The target is a phasin domain-containing protein from Hyphomicrobiales, possibly just one domain of it: MSEPIYQIPNEVRDFAEKSVEQARKAFEGFAGAAHKAIGSVETTTATFQVGAKDVSAKALGYAEANVNAAFDLAQKLLRAKDPQEVLQLQAEYVKSQVEAIQTQAKDLGAALQKATTGK

The starting design is an 86-residue minibinder: SKFLIKIIKKIMEVLEKLMEENKDDPKVQTVVKQMMEYAKLVEPLAEENEHDPGSPIRFYIAGQIIALLINVAVLMFDVEQMKKNQ

In silico complex, binder last:
Amino acid sequence: MSEPIYQIPNEVRDFAEKSVEQARKAFEGFAGAAHKAIGSVETTTATFQVGAKDVSAKALGYAEANVNAAFDLAQKLLRAKDPQEVLQLQAEYVKSQVEAIQTQAKDLGAALQKATTGK
Amino acid sequence: SKFLIKIIKKIMEVLEKLMEENKDDPKVQTVVKQMMEYAKLVEPLAEENEHDPGSPIRFYIAGQIIALLINVAVLMFDVEQMKKNQ
């Protein structure tokens, strides 16, 4: 291999992977609390509040998917064998997220507008 | 809502510092610029919603910020490993 070998000591990699897993678990706890808070709004029932609740659930779902994709990338990067693999994984991730943001932001904007003008 | 904007700007500040500290490494420049591109897509969403703290979209923006924080932390680790290999 003519390029610098991208070697991470096993102890450092294991610590980093544990840290990523701890962050993922913290996010899951936060998301669970957010889901519960959204659920509580349902019991107070107003047409506008029902629409905002649906948009909130959709937004949280996209957030969970995007954060999980970031954690998945992080795990792949920690096991990358060289800088070329890091660049490739990073480029694929950014391309995917740029496309996702465009679709998700448009969908959320439309859903929010519908909630504020209708049910 | 200003809280989310402050975090995004802090992320961009960290990315700018990484570019400056590694200005002679084109691989680091490429990766950090890609992350900056991602952060720049999130910033206007946070700005559009800064005056509406009750906006349901705040969950989405927070998720993007968390994703950025995760990726920046890993990027900083990878840059340190690249420095060790010269």

The site is mostly helical and largely hydrophobic. The binder's second helix lies along the target from P83 to I101. Its third helix runs from target L108 and L112, past A59 to L78, to a loop holding target Y6 and I8. All structures and effects described here come from a prediction model, and none has been confirmed by experiment. Substitutions are always in the binder.

## Round 1

What do P56Y and N71I do to the starting design?

Predicted affinity falls sharply, and the model finds no reliable pose. Binder P56, in the loop before helix 3, had rested on target V55, S56 and L112, while N71 had hydrogen-bonded to target Y93. Tyrosine is much bulkier than proline, and isoleucine's side chain cannot form that bond. Neither is kept.

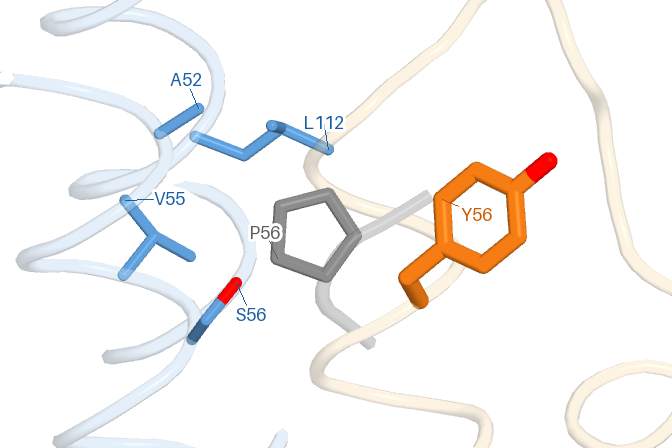
P56Y overlaid on the earlier pose near target V55, S56 and L112, with the old side chain gray, the new one orange and target residues blue. Dashes in these pictures mark polar contacts in a single prediction; the text follows the consensus of the predictions, so the two can differ.

## Round 2

How does the starting design respond to P56R and I66T?

It is predicted to bind far worse, with no dependable pose. Arginine replaces a compact ring with a long, charged chain. Threonine offers less hydrophobic surface where binder I66, in helix 3, had met target F27 and V67. Either could be responsible.

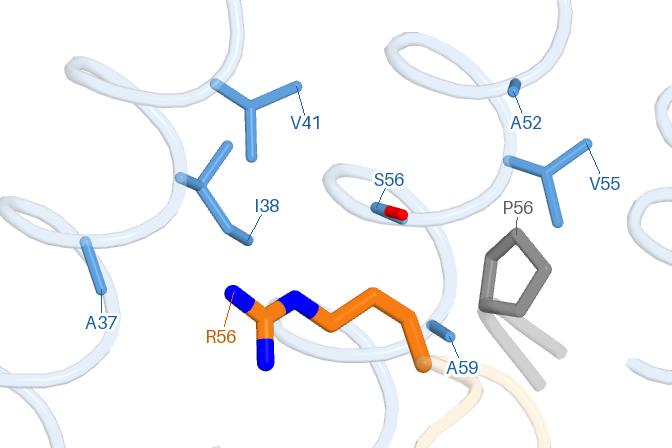
P56R near target A52, V55 and S56.

## Round 3

What happens with V31N, P56I, F59I and N71Y together?

Binding becomes much less likely, by the model, which cannot place the binder with confidence. The set alters contacts with target L87 (from binder V31), V55 (P56), A59 (F59) and Y93 (N71). With changes spread so widely, no single cause stands out.

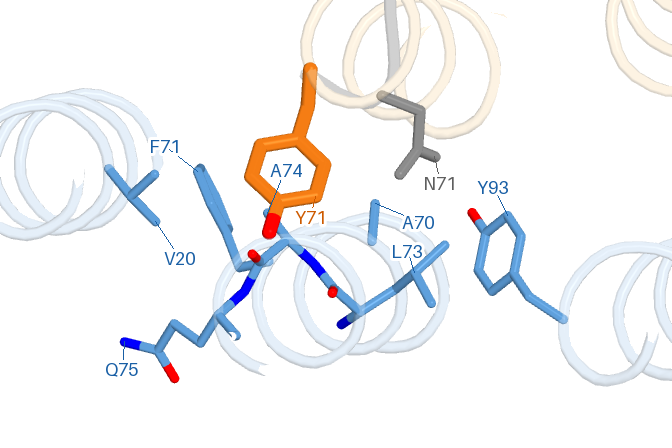
N71Y overlaid on the earlier pose near target A70, L73 and Y93.

## Round 4

Where do I66K and I70L take the design?

Predicted affinity is far lower. The pose shifts: binder K66 leaves target F27 and V67 and only grazes Q22, while L70 trades target A70 and F71 for F15 and S19. A charged lysine plausibly suits that hydrophobic patch poorly.

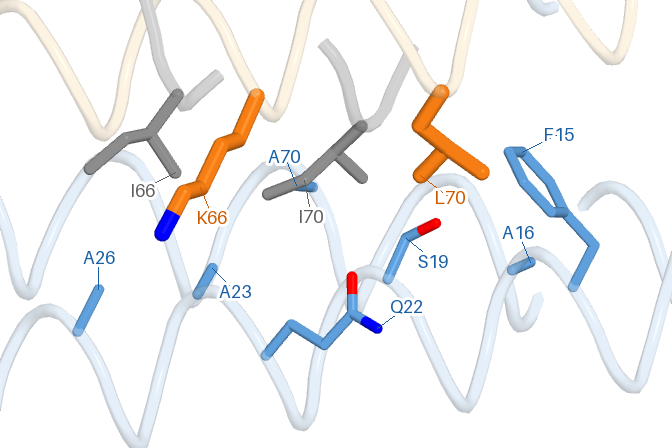
I70L and I66K near target F15, S19 and Q22.

## Round 5

What follows from Q34R, L41F, I70L and N71D?

Predicted affinity falls a long way. In a shifted pose, binder R34 hydrogen-bonds to the backbone of target A91, F41 lies against target I101, Q102 and A105, and D71 bonds to target Q90 in place of Y93. Binder L70, however, has no lasting contact. New hydrogen bonds need not mean a better interface.

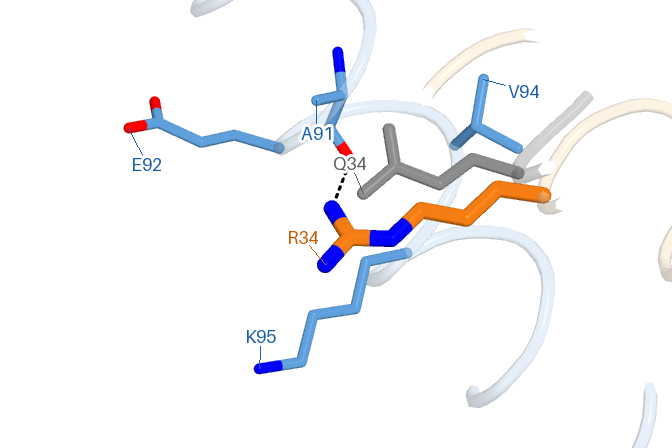
Q34R near target A91, V94 and K95, with the old binder overlaid on the new pose.

## Round 6

How do G63N and V74Q fare?

The variant is predicted to bind much worse and has no trustworthy pose. Both positions are in helix 3, where G63 had brushed target A63 and V67, and V74 had packed against target A74 and L77. Larger, polar amides may fit badly against these nonpolar residues.

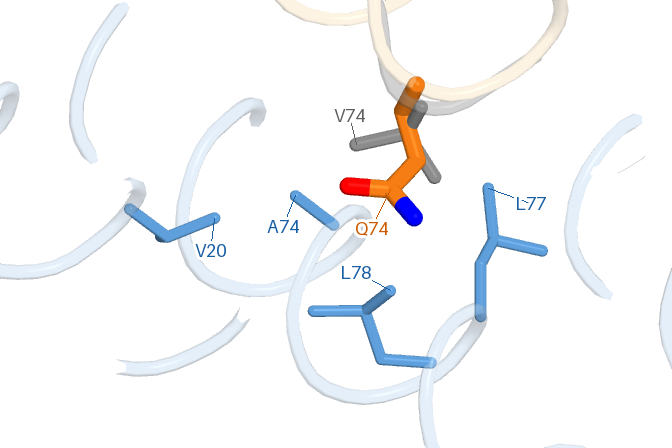
V74Q overlaid on the earlier pose near target A74, L77 and L78.

## Round 7

What is the effect of Q34K, Y60R, Q64L and Q81H?

Predicted affinity drops steeply, and no clear pose emerges. Binder Y60 had lain against target A59, Y62 and L108 and hydrogen-bonded to Q104. Losing its ring is a plausible cause, but the other substitutions also alter contacts, with target Q90, N66 and Y6.

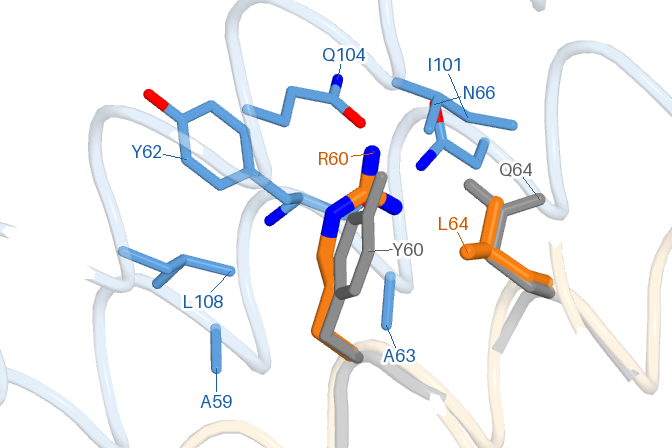
Y60R and Q64L overlaid on the earlier pose near target Y62, N66 and Q104.

## Round 8

What comes of I66L, A67S, I70V and F77Y?

The design is far less likely to bind, by the model, and its placement is uncertain. These helix 3 substitutions look mild, but they reshape the side chains facing target F27, V67 and F71 and add hydroxyls, one where binder F77 had met target I8, V12 and L78. This surface may demand a close nonpolar fit.

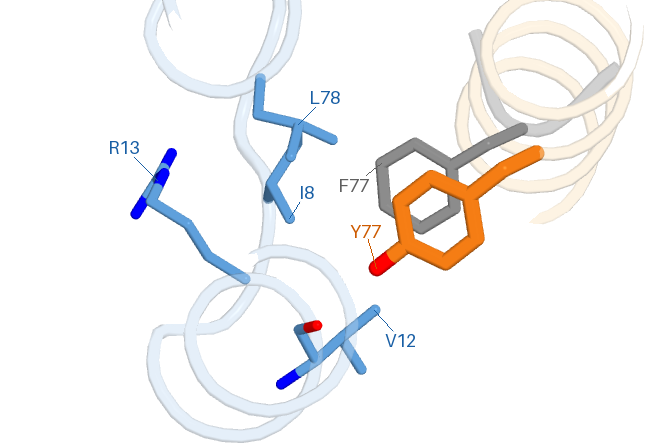
F77Y overlaid on the earlier pose near target I8, V12 and L78.

## Round 9

What do D78T and Q81Y do near the end of helix 3?

Predicted affinity is about the same. Binder T78 retains the hydrogen bond to target Y6 and packs against P83, V86 and L87. Binder Y81 touches target P4, Y6 and P83 but gives up I8. The pose shifts, with helix 2 exchanging some contacts for others, so gains and losses may cancel. The starting design remains the best design so far.

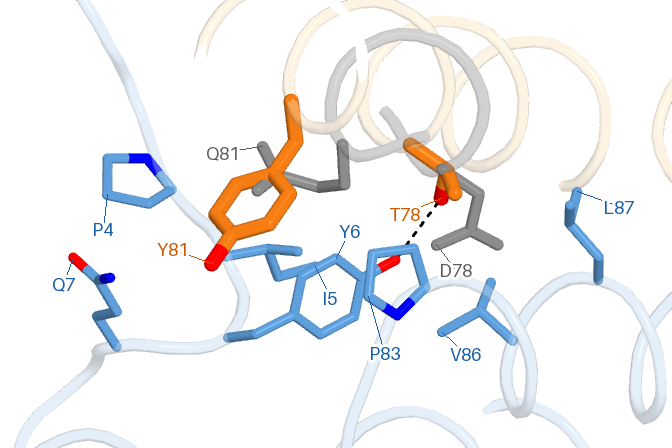
D78T and Q81Y near target Y6, P83 and V86, with the old binder overlaid on the new pose.

## Round 10

How does D78T fare alongside K27D, Q34K and Y38L?

Predicted affinity is much lower, with no reliable pose. D78T was tolerated in round 9, which points toward the helix 2 substitutions. Among them, Y38L removes a ring that had spanned target Y93, Q97 and I101, though its share is unknown.

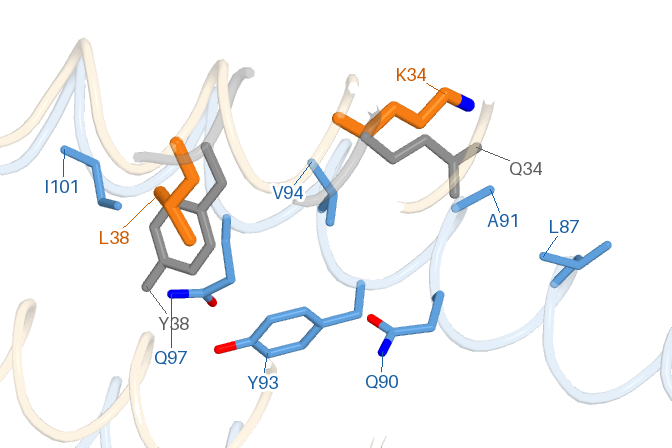
Y38L and Q34K near target Q90, Y93, Q97 and I101.

## Round 11

What happens with E50K and F59Y?

Predicted affinity rises, and this becomes the best design so far. Binder F59 had packed only against target A59, whereas Y59 also reaches I38, S56 and L60. Loop position 50 makes no stable contact before or after. The tyrosine's wider reach is the likelier explanation, although the charge reversal could contribute. Both substitutions carry forward.

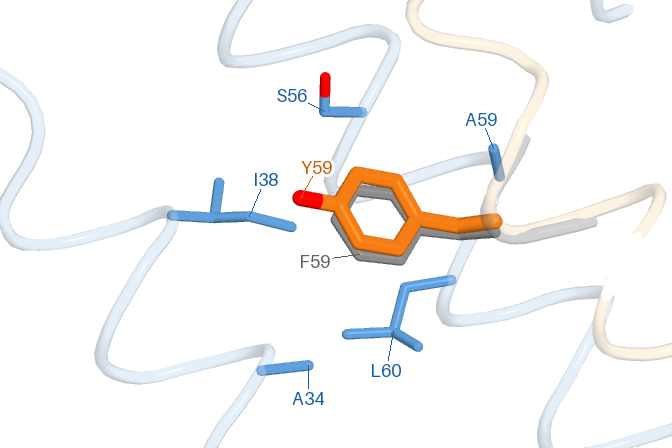
F59Y near target I38, S56, A59 and L60.

## Round 12

What do G63V and I66H do to this design?

It is predicted to bind far worse. Binder V63 packs against target A63 and V67, but H66 loses its hold on F27 and V67. The pose moves, and binder P56 parts from target A52, V55 and L112. Valine may prop the helices apart, or histidine may be a poor replacement for isoleucine.

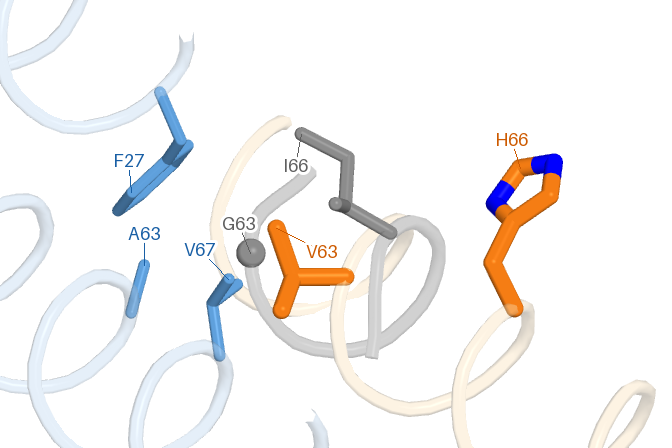
G63V and I66H near target F27, A63 and V67.

## Round 13

Where do Y38Q, I57F, Y60Q and V74I lead?

Predicted affinity falls heavily, and the model settles on no firm pose. Binder Y38 and Y60 had combined ring packing with hydrogen bonds to target Q97 and Q104, respectively. Glutamine can hydrogen-bond but lacks the ring. The other substitutions add bulk beside target L108 and L77, so the cause stays open.

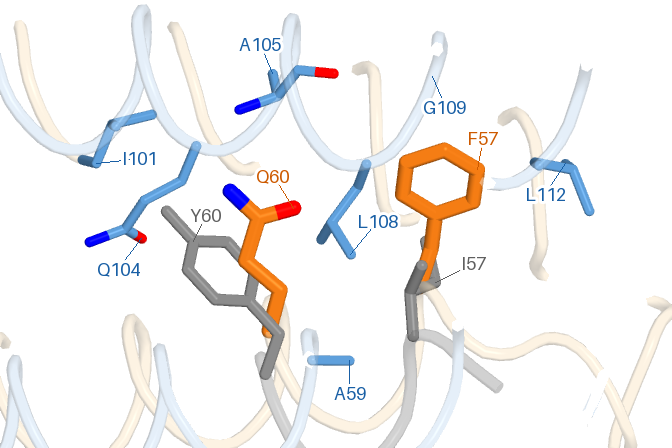
Y60Q and I57F near target Q104, L108 and L112.

## Round 14

What is the result of K27L and A67Y?

By the model, binding is much less likely. Binder position 27 touches target L87 either way. A67 had only skimmed target N66, V67, A70 and Y93, while Y67 presses on A70 and Q97. The pose shifts and binder P56 again loses contacts, suggesting that the ring is too bulky here.

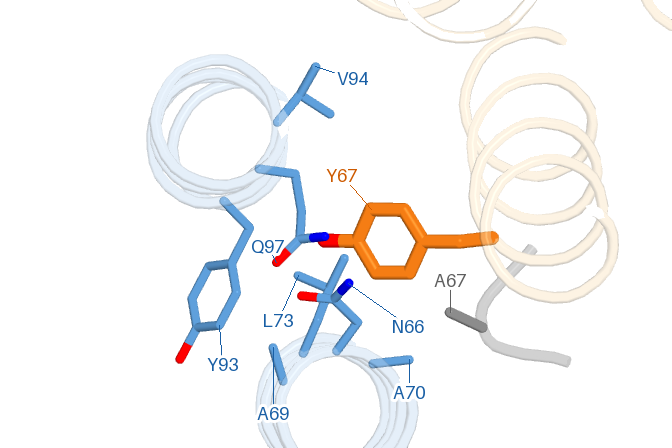
A67Y near target N66, A70, Y93 and Q97.

## Round 15

How do Q34M and I66N turn out?

Predicted affinity is far lower, and the pose is unresolved. Methionine cannot replace binder Q34's hydrogen bond to target Q90, and asparagine puts a polar group where binder I66 had met target F27 and V67. Either change could be costly.

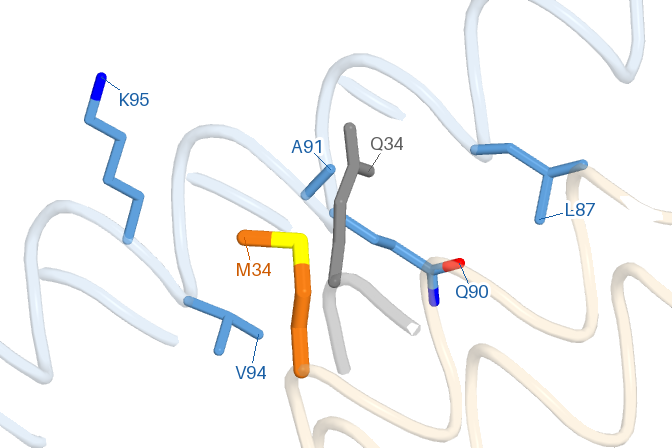
Q34M near target Q90, A91 and V94.

## Round 16

What do P56F and F77Y bring?

The variant is predicted to bind much worse, without a convincing pose. Phenylalanine may crowd proline's niche by target A52, V55, S56 and L112, while tyrosine adds a hydroxyl where binder F77 had met target I8 and V12. Their effects cannot be separated.

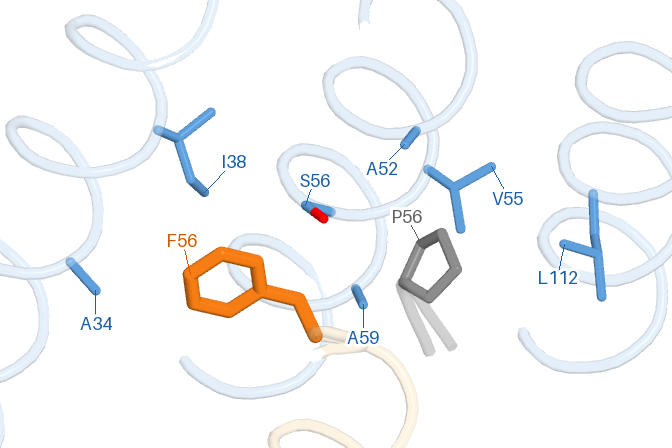
P56F near target A52, V55, S56 and L112.

## Round 17

What happens with K27D, A67E, N71L and Q81Y?

Predicted affinity is higher, and all of them join the best design so far. Binder E67 hydrogen-bonds to target Y93 and Q97, which alanine's side chain could not do. L71 gives up asparagine's bond to target Y93 but still packs against it, and its backbone bonds to target Q90. Y81 lies along target Y6 to P9, bonding to the backbone of Q7 and I8. D27 stays against target L87.

Glutamate may take over asparagine's polar role, leaving position 71 free to be hydrophobic. No substitution is isolated, however, and K27D and Q81Y both appeared earlier without a gain.

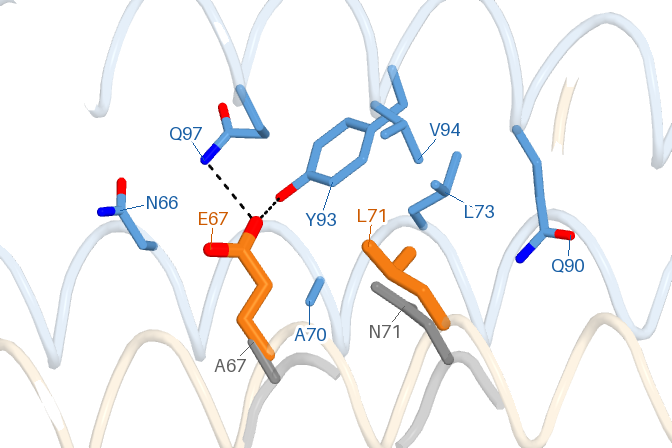
A67E and N71L near target Q90, Y93 and Q97.

## Round 18

How does this design respond to E37D, L71I, L75K and Y81L?

Predicted affinity falls sharply, with no dependable pose. Leucine cannot reproduce binder Y81's hydrogen bonds to the target loop. The other substitutions shorten the side chain touching target V98, reshape the one against Y93 and add charge near L87. Any of these might matter.

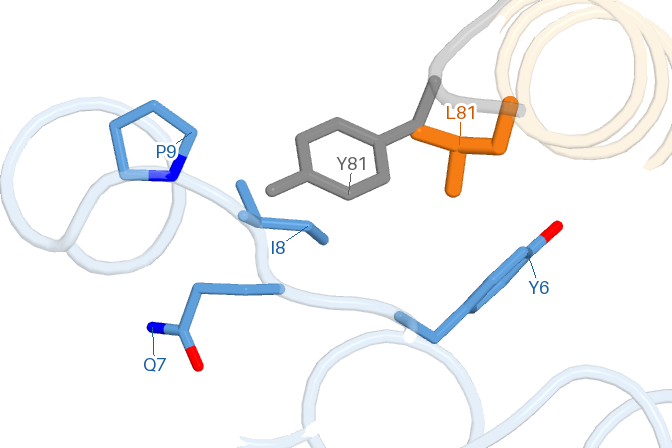
Y81L near target Y6, Q7, I8 and P9.

## Round 19

What do K40E and Y60F do?

The design is predicted to bind worse. Binder F60 preserves the ring's packing and also touches target A105, but loses the hydrogen bond to Q104. Position 40, in helix 2, has no persistent contact in either form. The missing hydroxyl is the likelier cause, though a charge effect is possible. Neither substitution is kept.

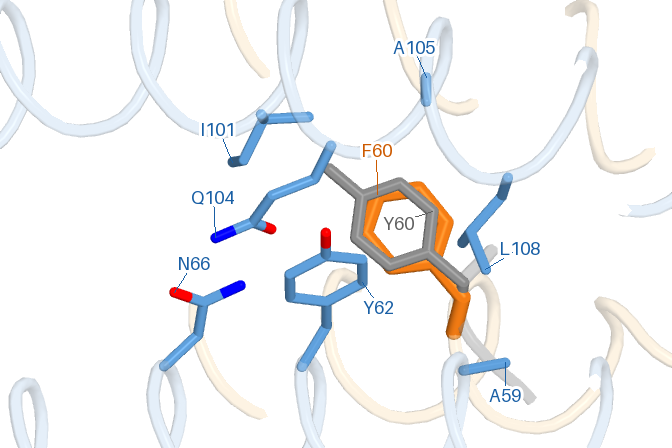
Y60F near target Y62, Q104, A105 and L108.

## What the predictions favor

The best design overall comes from round 17. It carries K27D, E50K, F59Y, A67E, N71L and Q81Y, has a confidently modelled interface and is predicted to bind far better than the start: SKFLIKIIKKIMEVLEKLMEENKDDPDVQTVVKQMMEYAKLVEPLAEENKHDPGSPIRYYIAGQIIELLILVAVLMFDVEYMKKNQ

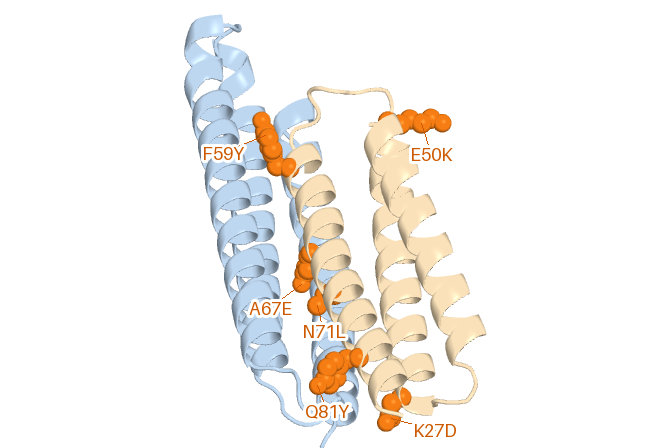
The final complex, with the target pale blue, the binder pale orange and side chains that differ from the start as orange spheres.

The predictions favor a hydrophobic face on binder helix 3: I66 against target F27 and V67, I70 against A70 and F71, V74 against A74 and L77, and F77 against I8, V12 and L78. Compact P56 precedes it. On helix 2, binder V28, V31, Y38 and L41 cover the target from L87 to Q102.

They also favor side chains that both pack and hydrogen-bond: binder Y60 with target Q104, E67 with target Y93 and Q97, and Y81 with the target's loop backbone. Binder Y59 extends the packing to target I38 and L60, and L71 supplies a nonpolar contact with target Y93.

They weigh against replacing binder P56, I66 or I70, enlarging G63, placing a ring at 67, removing the rings at 38 and 60, or adding a hydroxyl at 77. Because every round combines substitutions, these cautions are inferences about each position.